Side-chain replacements in a nanobody against a Providencia helix-turn-helix protein

Target, a DNA-binding helix-turn-helix protein from Providencia: MNNNHTISEIIGHKIKFIRERKKLPLQEVADAVGIDEMQQIRYEKGQSRIPIDKLKQYADYFGINMVTFFIFTEVEKKKIREHVKKTEKFIS

Starting binder, a nanobody (VHH): EVQLVESGGGLVQTGDSLRLSCAASGSIIGKDSTAWFRQAPGKQRELVARVTPDGETFYADFAKVRFTISRDTAKQTVYLQMSSLRPEDTAVYYCAVYRDGRRYWGQGTQVTVSS

In silico complex, binder last:
């Protein structure tokens, strides 16, 4: 399966990390954004695209600025660059 | 066994205040996150407010200004103080607790706000 969800996958892992650092139950976070537990798991694993409105809801719940989700590490930036490069080569 | 009993609902007028109470069995308040949800006719149940064992609060956007969640650990009771009530606040209000990876619900208390 070609994963076109590279950014969603990275952001999903960040959501999981914040939830675990705050020691929040998975169901509690899912409730805060209005989804069921299975959808929360799919988002955290990068198995579903995360709608922008849901991302705002996560930011509000965690008490952070939504922009924080887009502050990438060097490893993550490399993943994104590699994905973009593949897409450009395929299209060109 | 987790048991939650809501009270304090009723019929009120626009602009009124109302305090909901949730009596919890055992030693729940102060050990588990507790929350208030509401369900308006034809809508999905939605989070109103939550308080953690450490006393940190979270409010949905619609509730931030007008509603306050609080608790009394000695009485094992969590409260929802609602002010400046509007017709759109009409709903069944549920108390909830997050324990052992599960959500436990009370039976709910009806709040009806007339114009």
């Amino acid at each position: 399966m070609n994963n076109n969800h590279t950014i969603s996958e990275i952001i999903g892992h960040k959501i999981k990390f914040i939830r675990e650092r705050k020691k929040l139950p998975l169901q509690e976070v899912a409730d805060a954004v209005g989804i069921d537990e299975m959808q929360q798991i799919r988002y955290e694993k990068g198995q579903s695209r995360i709608p922008i409105d849901k991302l705002k809801q996560y930011a509000d719940y965690f008490g952070i600025n939504m922009v924080t989700f887009f502050i990438f590490t060097e490893v993550e930036k490399k993943k994104i660059r590699e994905h973009v490069k593949k897409t450009e080569k395929f299209i060109s | 066994e987790v048991q939650l009993v809501e009270s304090g609902g009723g019929l009120v007028q626009t602009g009124d205040s109302l305090r909901l109470s949730c009596a919890a069995s055992g030693s729940i308040i102060g050990k588990d996150s507790t929350a208030w949800f509401r369900q308006a006719p034809g809508k999905q149940r939605e989070l109103v407010a939550r308080v953690t064992p450490d006393g940190e609060t979270f409010y949905a956007d619609f509730a931030k200004v007008r509603f306050t969640i609080s608790r009394d650990t000695a009485k094992q009771t969590v409260y929802l103080q609602m002010s400046s009530l509007r017709p759109e606040d009409t709903a069944v209000y549920y108390c909830a607790v997050y324990r052992d990876g599960r959500r436990y619900w009370g039976q709910g208390t009806q709040v009806t706000v007339s114009s």

The target site comprised helical residues Gln27, Glu28, Asp31, Ala32, Asp60 and Tyr61, with Lys23, Leu24, Pro25 and Gly34 in loops. Numbering is sequential along each chain and follows no antibody scheme. All structures and outcomes were computed predictions, and none was measured at the bench. Each design was built on, and compared with, the best so far, called the incumbent.

1. The binder's Ser33 to Ala in CDR1 was paired with Phe58 to Leu in CDR2. The starting nanobody had no reliable placement on the target, so neither old residue had assignable contacts. The design underperformed it in silico. Its own placement was also uncertain, leaving no structural explanation.

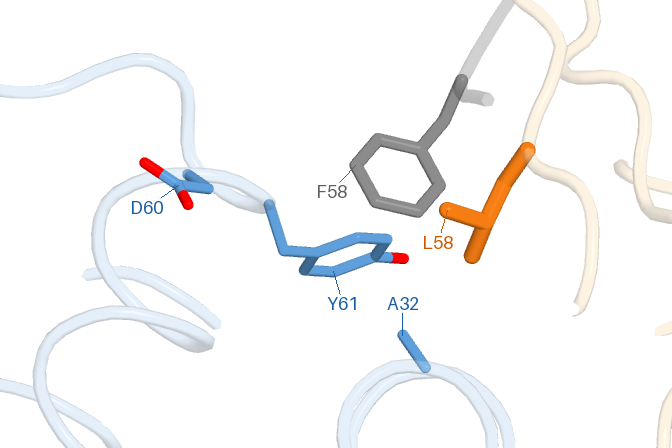
Binder Phe58 to Leu, with the old side chain gray, the new one orange, and target Ala32, Asp60 and Tyr61 blue. The close-ups each come from a single predicted structure, whose polar contacts are dashed; some don't hold up in repeat predictions, and the text doesn't count them.

2. Phe58 to Asp and, in CDR3, Tyr98 to Met removed two aromatic rings whose partners were undefined. The pair was predicted to destabilize the complex. No dependable binding mode emerged to show where the new carboxylate or flexible thioether sat.

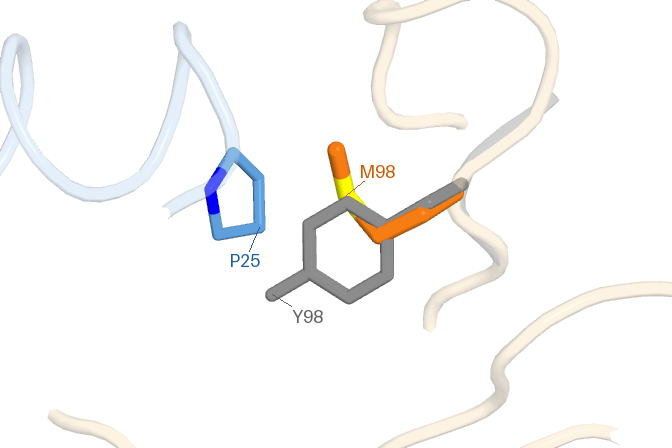
Tyr98 to Met near target Pro25, with the old binder superposed on the new pose.

3. Phe58 to Val and Arg103 to Leu, the latter in CDR3, put aliphatic groups in place of a ring and a positive charge, again with no known contacts. This design underperformed the starting nanobody in silico. Its geometry was too uncertain to suggest why.

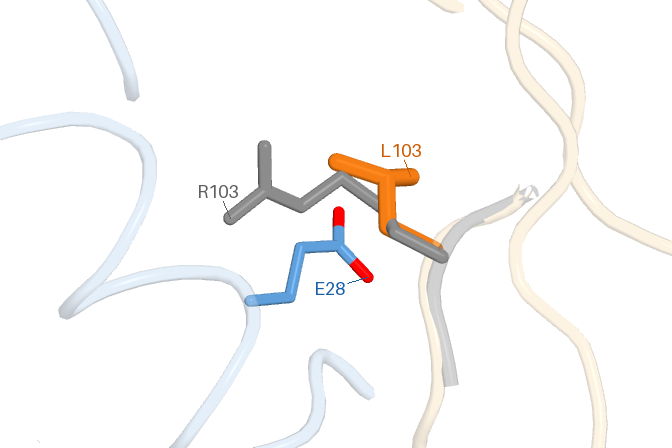
Arg103 to Leu near target Glu28, with the old binder superposed on the new pose.

4. Arg50 to Ser in CDR2 and Tyr98 to Ser shortened two large side chains with no established partners. The replacements were predicted to destabilize the complex, and the starting sequence remained the incumbent. Neither serine could be located against the target with confidence.

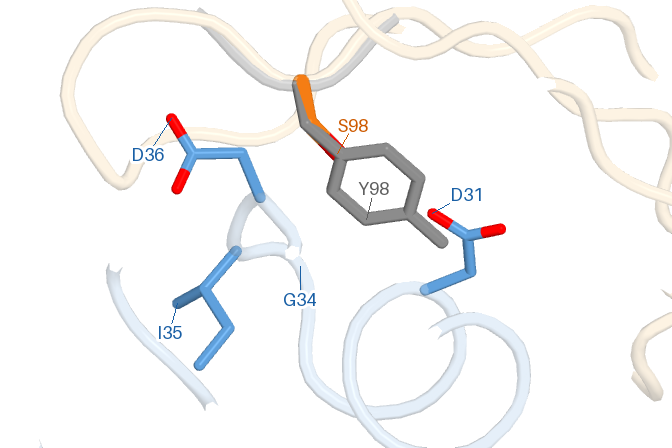
Tyr98 to Ser with target Asp31, Gly34, Ile35 and Asp36, the old binder overlaid on the new pose.

5. Ser33 to Thr added a methyl group in CDR1, and Gly101 to Lys added a charged side chain in CDR3. Neither original residue had defined contacts. The design outperformed the start in silico and became the incumbent. It adopted a credible pose, in which Thr33 grazed target Glu28 and Lys101 had no persistent partner. Adding a β-branch or removing a glycine may have restrained the loops, but the two effects were not separated.

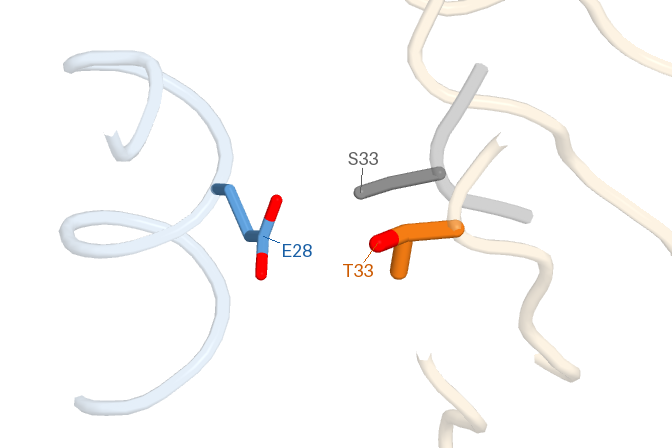
Ser33 to Thr beside target Glu28.

6. Phe58 to Val was combined with Tyr98 to His. In the incumbent, Phe58 rested against target Ala32 and Tyr61, while Tyr98 lay along target Gln27, Glu28 and Asp31 and hydrogen-bonded to Asp31. The pair was predicted to destabilize the complex severely. The pose became unreliable, plausibly because valine covered less surface and histidine lacked the reach of the tyrosine hydroxyl.

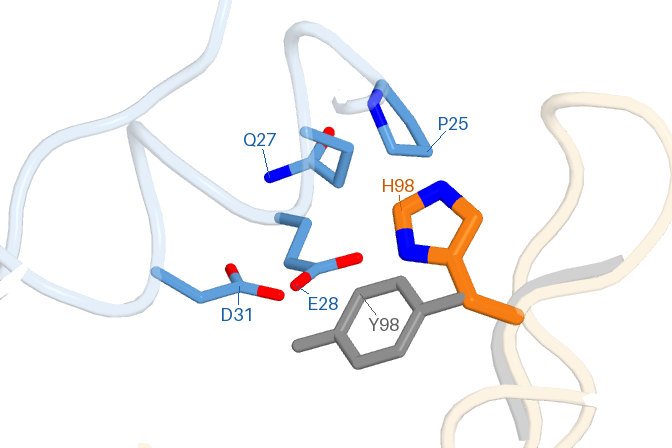
Tyr98 to His, overlaid on the incumbent's pose, with target Pro25, Gln27, Glu28 and Asp31.

7. Thr33 to Ser and Lys101 to Tyr altered one residue that brushed target Glu28 and one with no lasting contact. In silico, the design underperformed the incumbent and had no well-defined placement. This supported a role for the threonine methyl, the lysine or both, without distinguishing them.

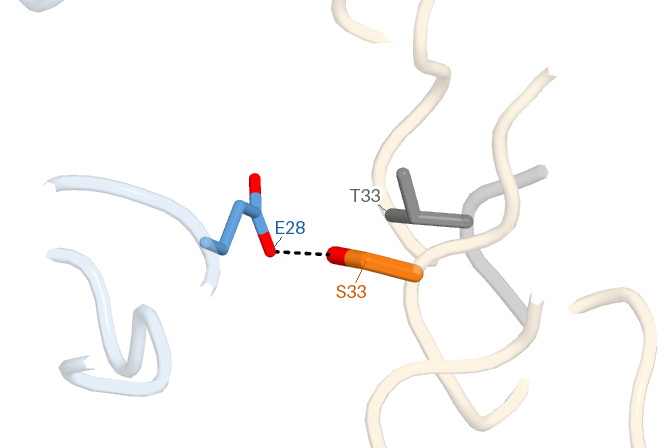
Thr33 to Ser beside target Glu28.

8. Thr33 to Ile swapped a hydroxyl for hydrocarbon at the edge of target Glu28, while Phe58 to Leu removed the ring touching target Ala32 and Tyr61. Together they were predicted to destabilize the complex. No trustworthy contacts remained. Isoleucine may have suited the neighboring carboxylate poorly, or leucine may have failed to reproduce the ring's fit.

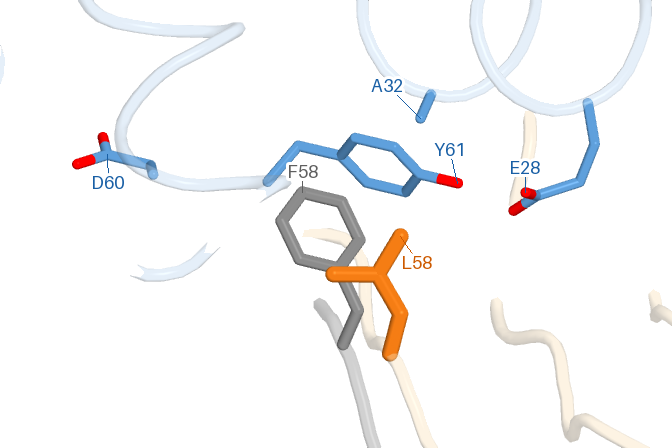
Phe58 to Leu with target Glu28, Ala32, Asp60 and Tyr61.

9. Phe58 to Ile and Tyr98 to His changed the rings that met target Ala32 and Tyr61, and target Gln27, Glu28 and Asp31, respectively. The design underperformed by a wide margin in silico and could not be placed reliably. Keeping position 58 hydrophobic and position 98 aromatic was apparently not enough.

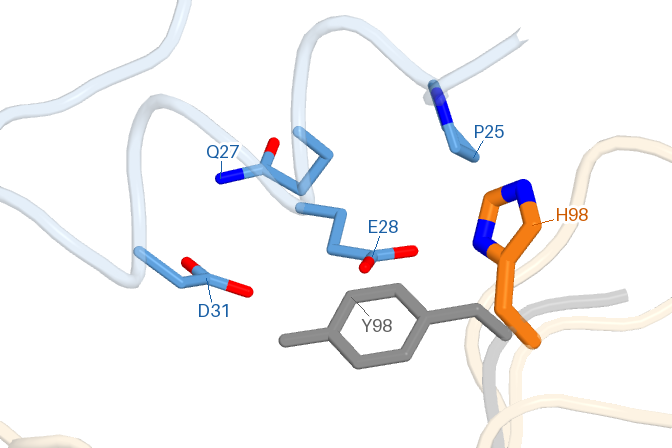
Tyr98 to His in the incumbent's pose, superposed beside target Pro25, Gln27, Glu28 and Asp31.

10. Arg99 to Glu reversed one CDR3 charge, and Arg102 to Lys preserved another. Neither arginine had consistently touched the target. The pair was predicted to stabilize the complex and was carried forward. The new residues also lacked regular partners, but binder Thr33 now packed against target Glu28, and framework Leu47 traded its contact with target Asp31 for one with Tyr61. The benefit was probably indirect, through an adjustment in how the nanobody sat.

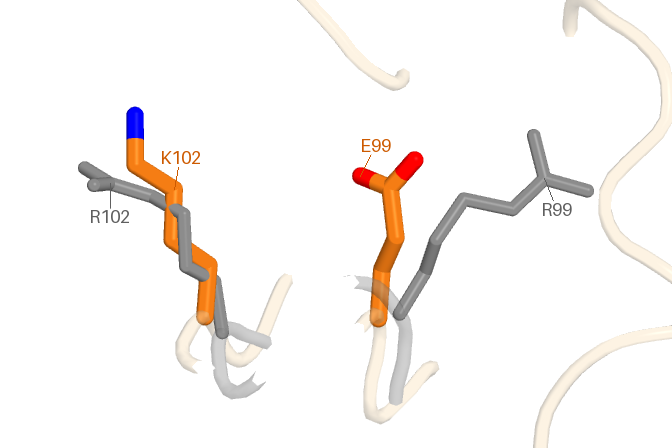
Arg99 to Glu and Arg102 to Lys, with no target residue near enough to draw.

11. Thr52 to Ser in CDR2 accompanied Asp100 to Met in CDR3. Thr52 had no persistent contact, and Asp100 only skimmed target Pro25. This design outperformed the incumbent in silico and replaced it. Met100 packed against Pro25, whose nonpolar ring likely suited methionine better than a carboxylate, while Ser52 stayed unengaged. Elsewhere, binder Thr33 gained a hydrogen bond to target Glu28 as binder Arg50 lost its salt bridge to that residue, and binder Asp61 no longer sat close to the like charge of target Asp60. Better packing and less repulsion may both have helped, though neither replacement was tested alone.

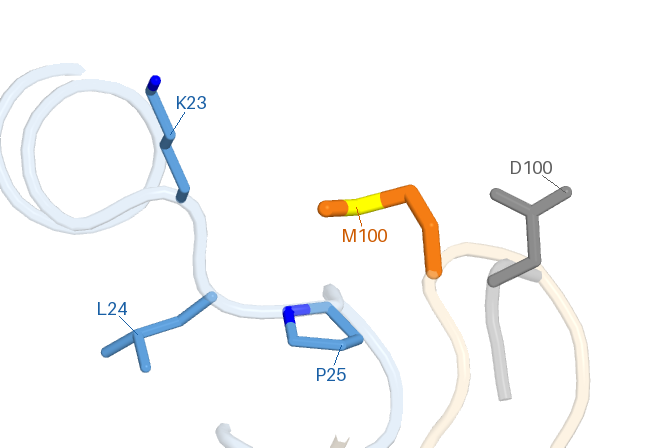
Asp100 to Met with target Lys23, Leu24 and Pro25.

12. Thr34 to Val in CDR1 and Asp54 to Glu in CDR2 changed two residues without sustained target contacts. The design performed about the same in silico, so the incumbent stayed. Neither new side chain engaged the target, consistent with conservative replacements outside the contact surface.

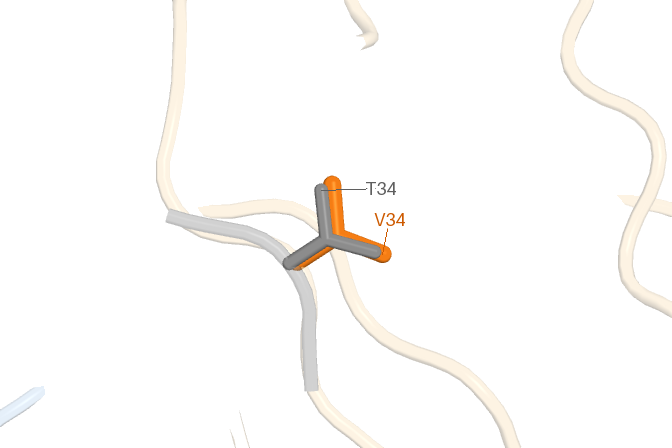
Thr34 to Val, with no target residue within drawing range.

13. Phe58 to Tyr added a hydroxyl to a ring that by now lay against target Asp60 and Tyr61. With it, Tyr98 to His shortened the side chain that spanned target Gln27, Glu28 and Asp31 and hydrogen-bonded to the last. A large destabilization of the complex was predicted, with no convincing pose. The added hydroxyl may have crowded the site, but histidine at 98, shared with designs 6 and 9, could also have accounted for the loss.

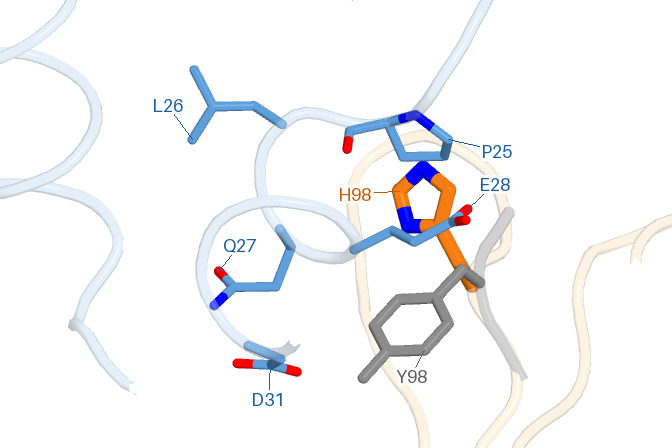
Tyr98 to His, overlaid on the incumbent's pose, with target Pro25, Leu26, Gln27, Glu28 and Asp31.

14. Phe58 to Tyr was paired with Arg103 to Tyr. Phe58 touched target Asp60 and Tyr61, and Arg103 leaned on target Gln27 while forming a salt bridge with Asp31. The design greatly underperformed in silico, and its placement was uncertain even with Tyr98 intact. A neutral tyrosine could not supply that salt bridge, a likely cost, although position 58 may have contributed.

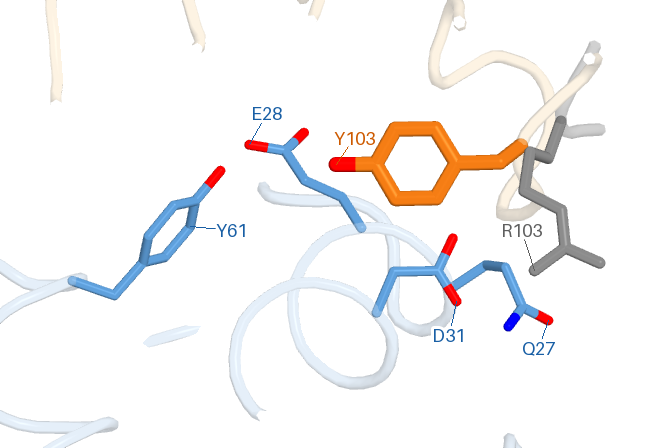
Arg103 to Tyr, overlaid on the incumbent's pose, with target Gln27, Glu28, Asp31 and Tyr61.

15. Arg50 to Leu and Arg103 to His removed two guanidinium groups. Arg50 had packed against and hydrogen-bonded to target Tyr61, while Arg103 had met target Gln27 and paired with Asp31. The replacements were predicted to destabilize the complex strongly, leaving no clear binding mode. Leucine's inability to form side-chain hydrogen bonds, or histidine's shorter reach and usual lack of charge, could have been responsible.

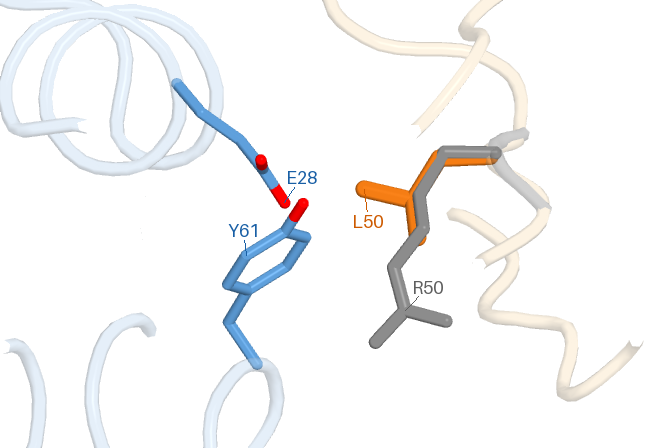
Arg50 to Leu, superposed on the incumbent's pose, with target Glu28 and Tyr61.

16. Phe58 to His put a polar ring where phenylalanine had touched target Asp60 and Tyr61, and Tyr98 to Arg put a cation where tyrosine had covered target Gln27, Glu28 and Asp31. In silico, the design underperformed badly. Its contacts could not be assigned, but a charge complementary to the acidic helix apparently did not make up for losing the two original rings.

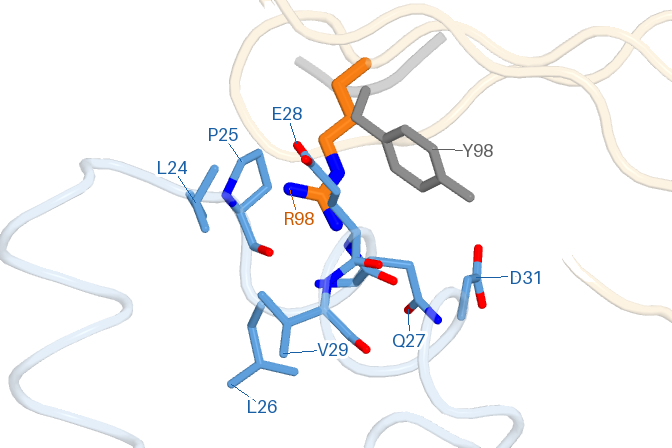
Tyr98 to Arg, superposed on the incumbent's pose, with target residues including Pro25, Gln27, Glu28 and Asp31.

17. Asp32 to Asn neutralized a CDR1 residue, and Asp54 to Glu lengthened one in CDR2. Neither aspartate had a regular target partner. The design outperformed the incumbent in silico, and both replacements were kept. The new residues also made no lasting contacts that could explain the gain. Less negative charge may have helped against an acidic site, and Glu54 had brought no evident benefit alongside Val34 in design 12, but Asn32 was never isolated.

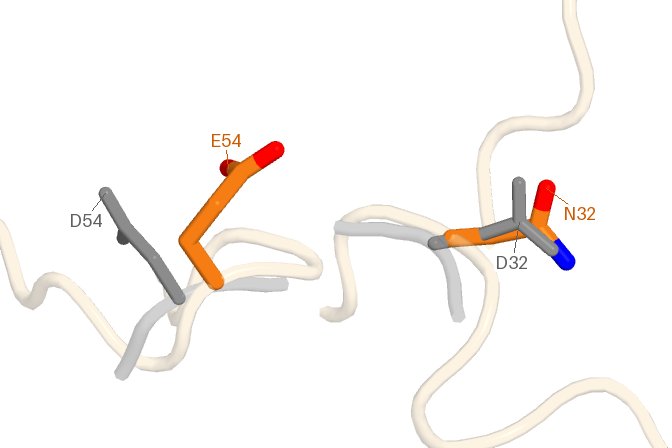
Asp32 to Asn and Asp54 to Glu, with no target residue close enough to show.

Design 17 was the best overall: EVQLVESGGGLVQTGDSLRLSCAASGSIIGKNTTAWFRQAPGKQRELVARVSPEGETFYADFAKVRFTISRDTAKQTVYLQMSSLRPEDTAVYYCAVYEMKKRYWGQGTQVTVSS

It carried Asn32, Thr33, Ser52, Glu54, Glu99, Met100, Lys101 and Lys102. It far outperformed the starting nanobody in silico, with moderate confidence in its predicted interface.

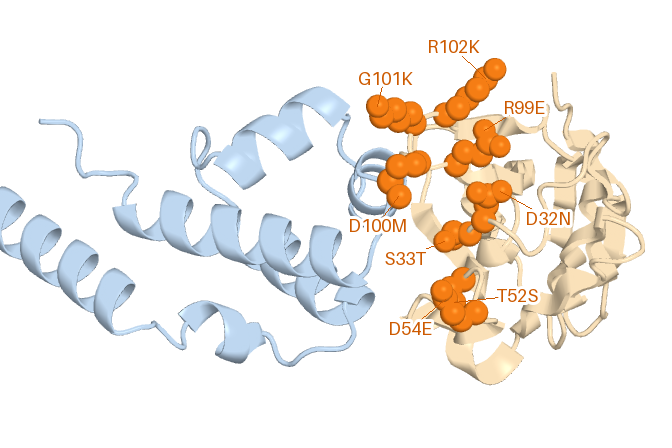
The final complex, with the target pale blue, the binder pale orange, and side chains that differ from the start as orange spheres.

Against this target, the predictions favored a binder that combined aromatic packing with polar partners for the acidic helix. Binder Tyr98 covered target Gln27, Glu28 and Asp31, and it shared Asp31 with binder Arg103, one supplying a hydrogen bond and the other a salt bridge. Around target Tyr61, the preferred binder residues were Phe58, with its plain phenyl ring, and Arg50, a long hydrogen-bond donor. Framework Phe37 added packing against target Asp31, as did Leu47 against target Ala32 and Tyr61. The favored designs also offered a small, branched, hydroxyl-bearing side chain at 33 to target Glu28 and a flexible nonpolar one at 100 to target Pro25.

The predictions argued against replacing binder Arg50, Phe58, Tyr98 or Arg103, even with similar residues. Every design that did so underperformed, although paired replacements left their individual contributions unresolved. The computed gains came from keeping those four and adjusting the loop residues around them.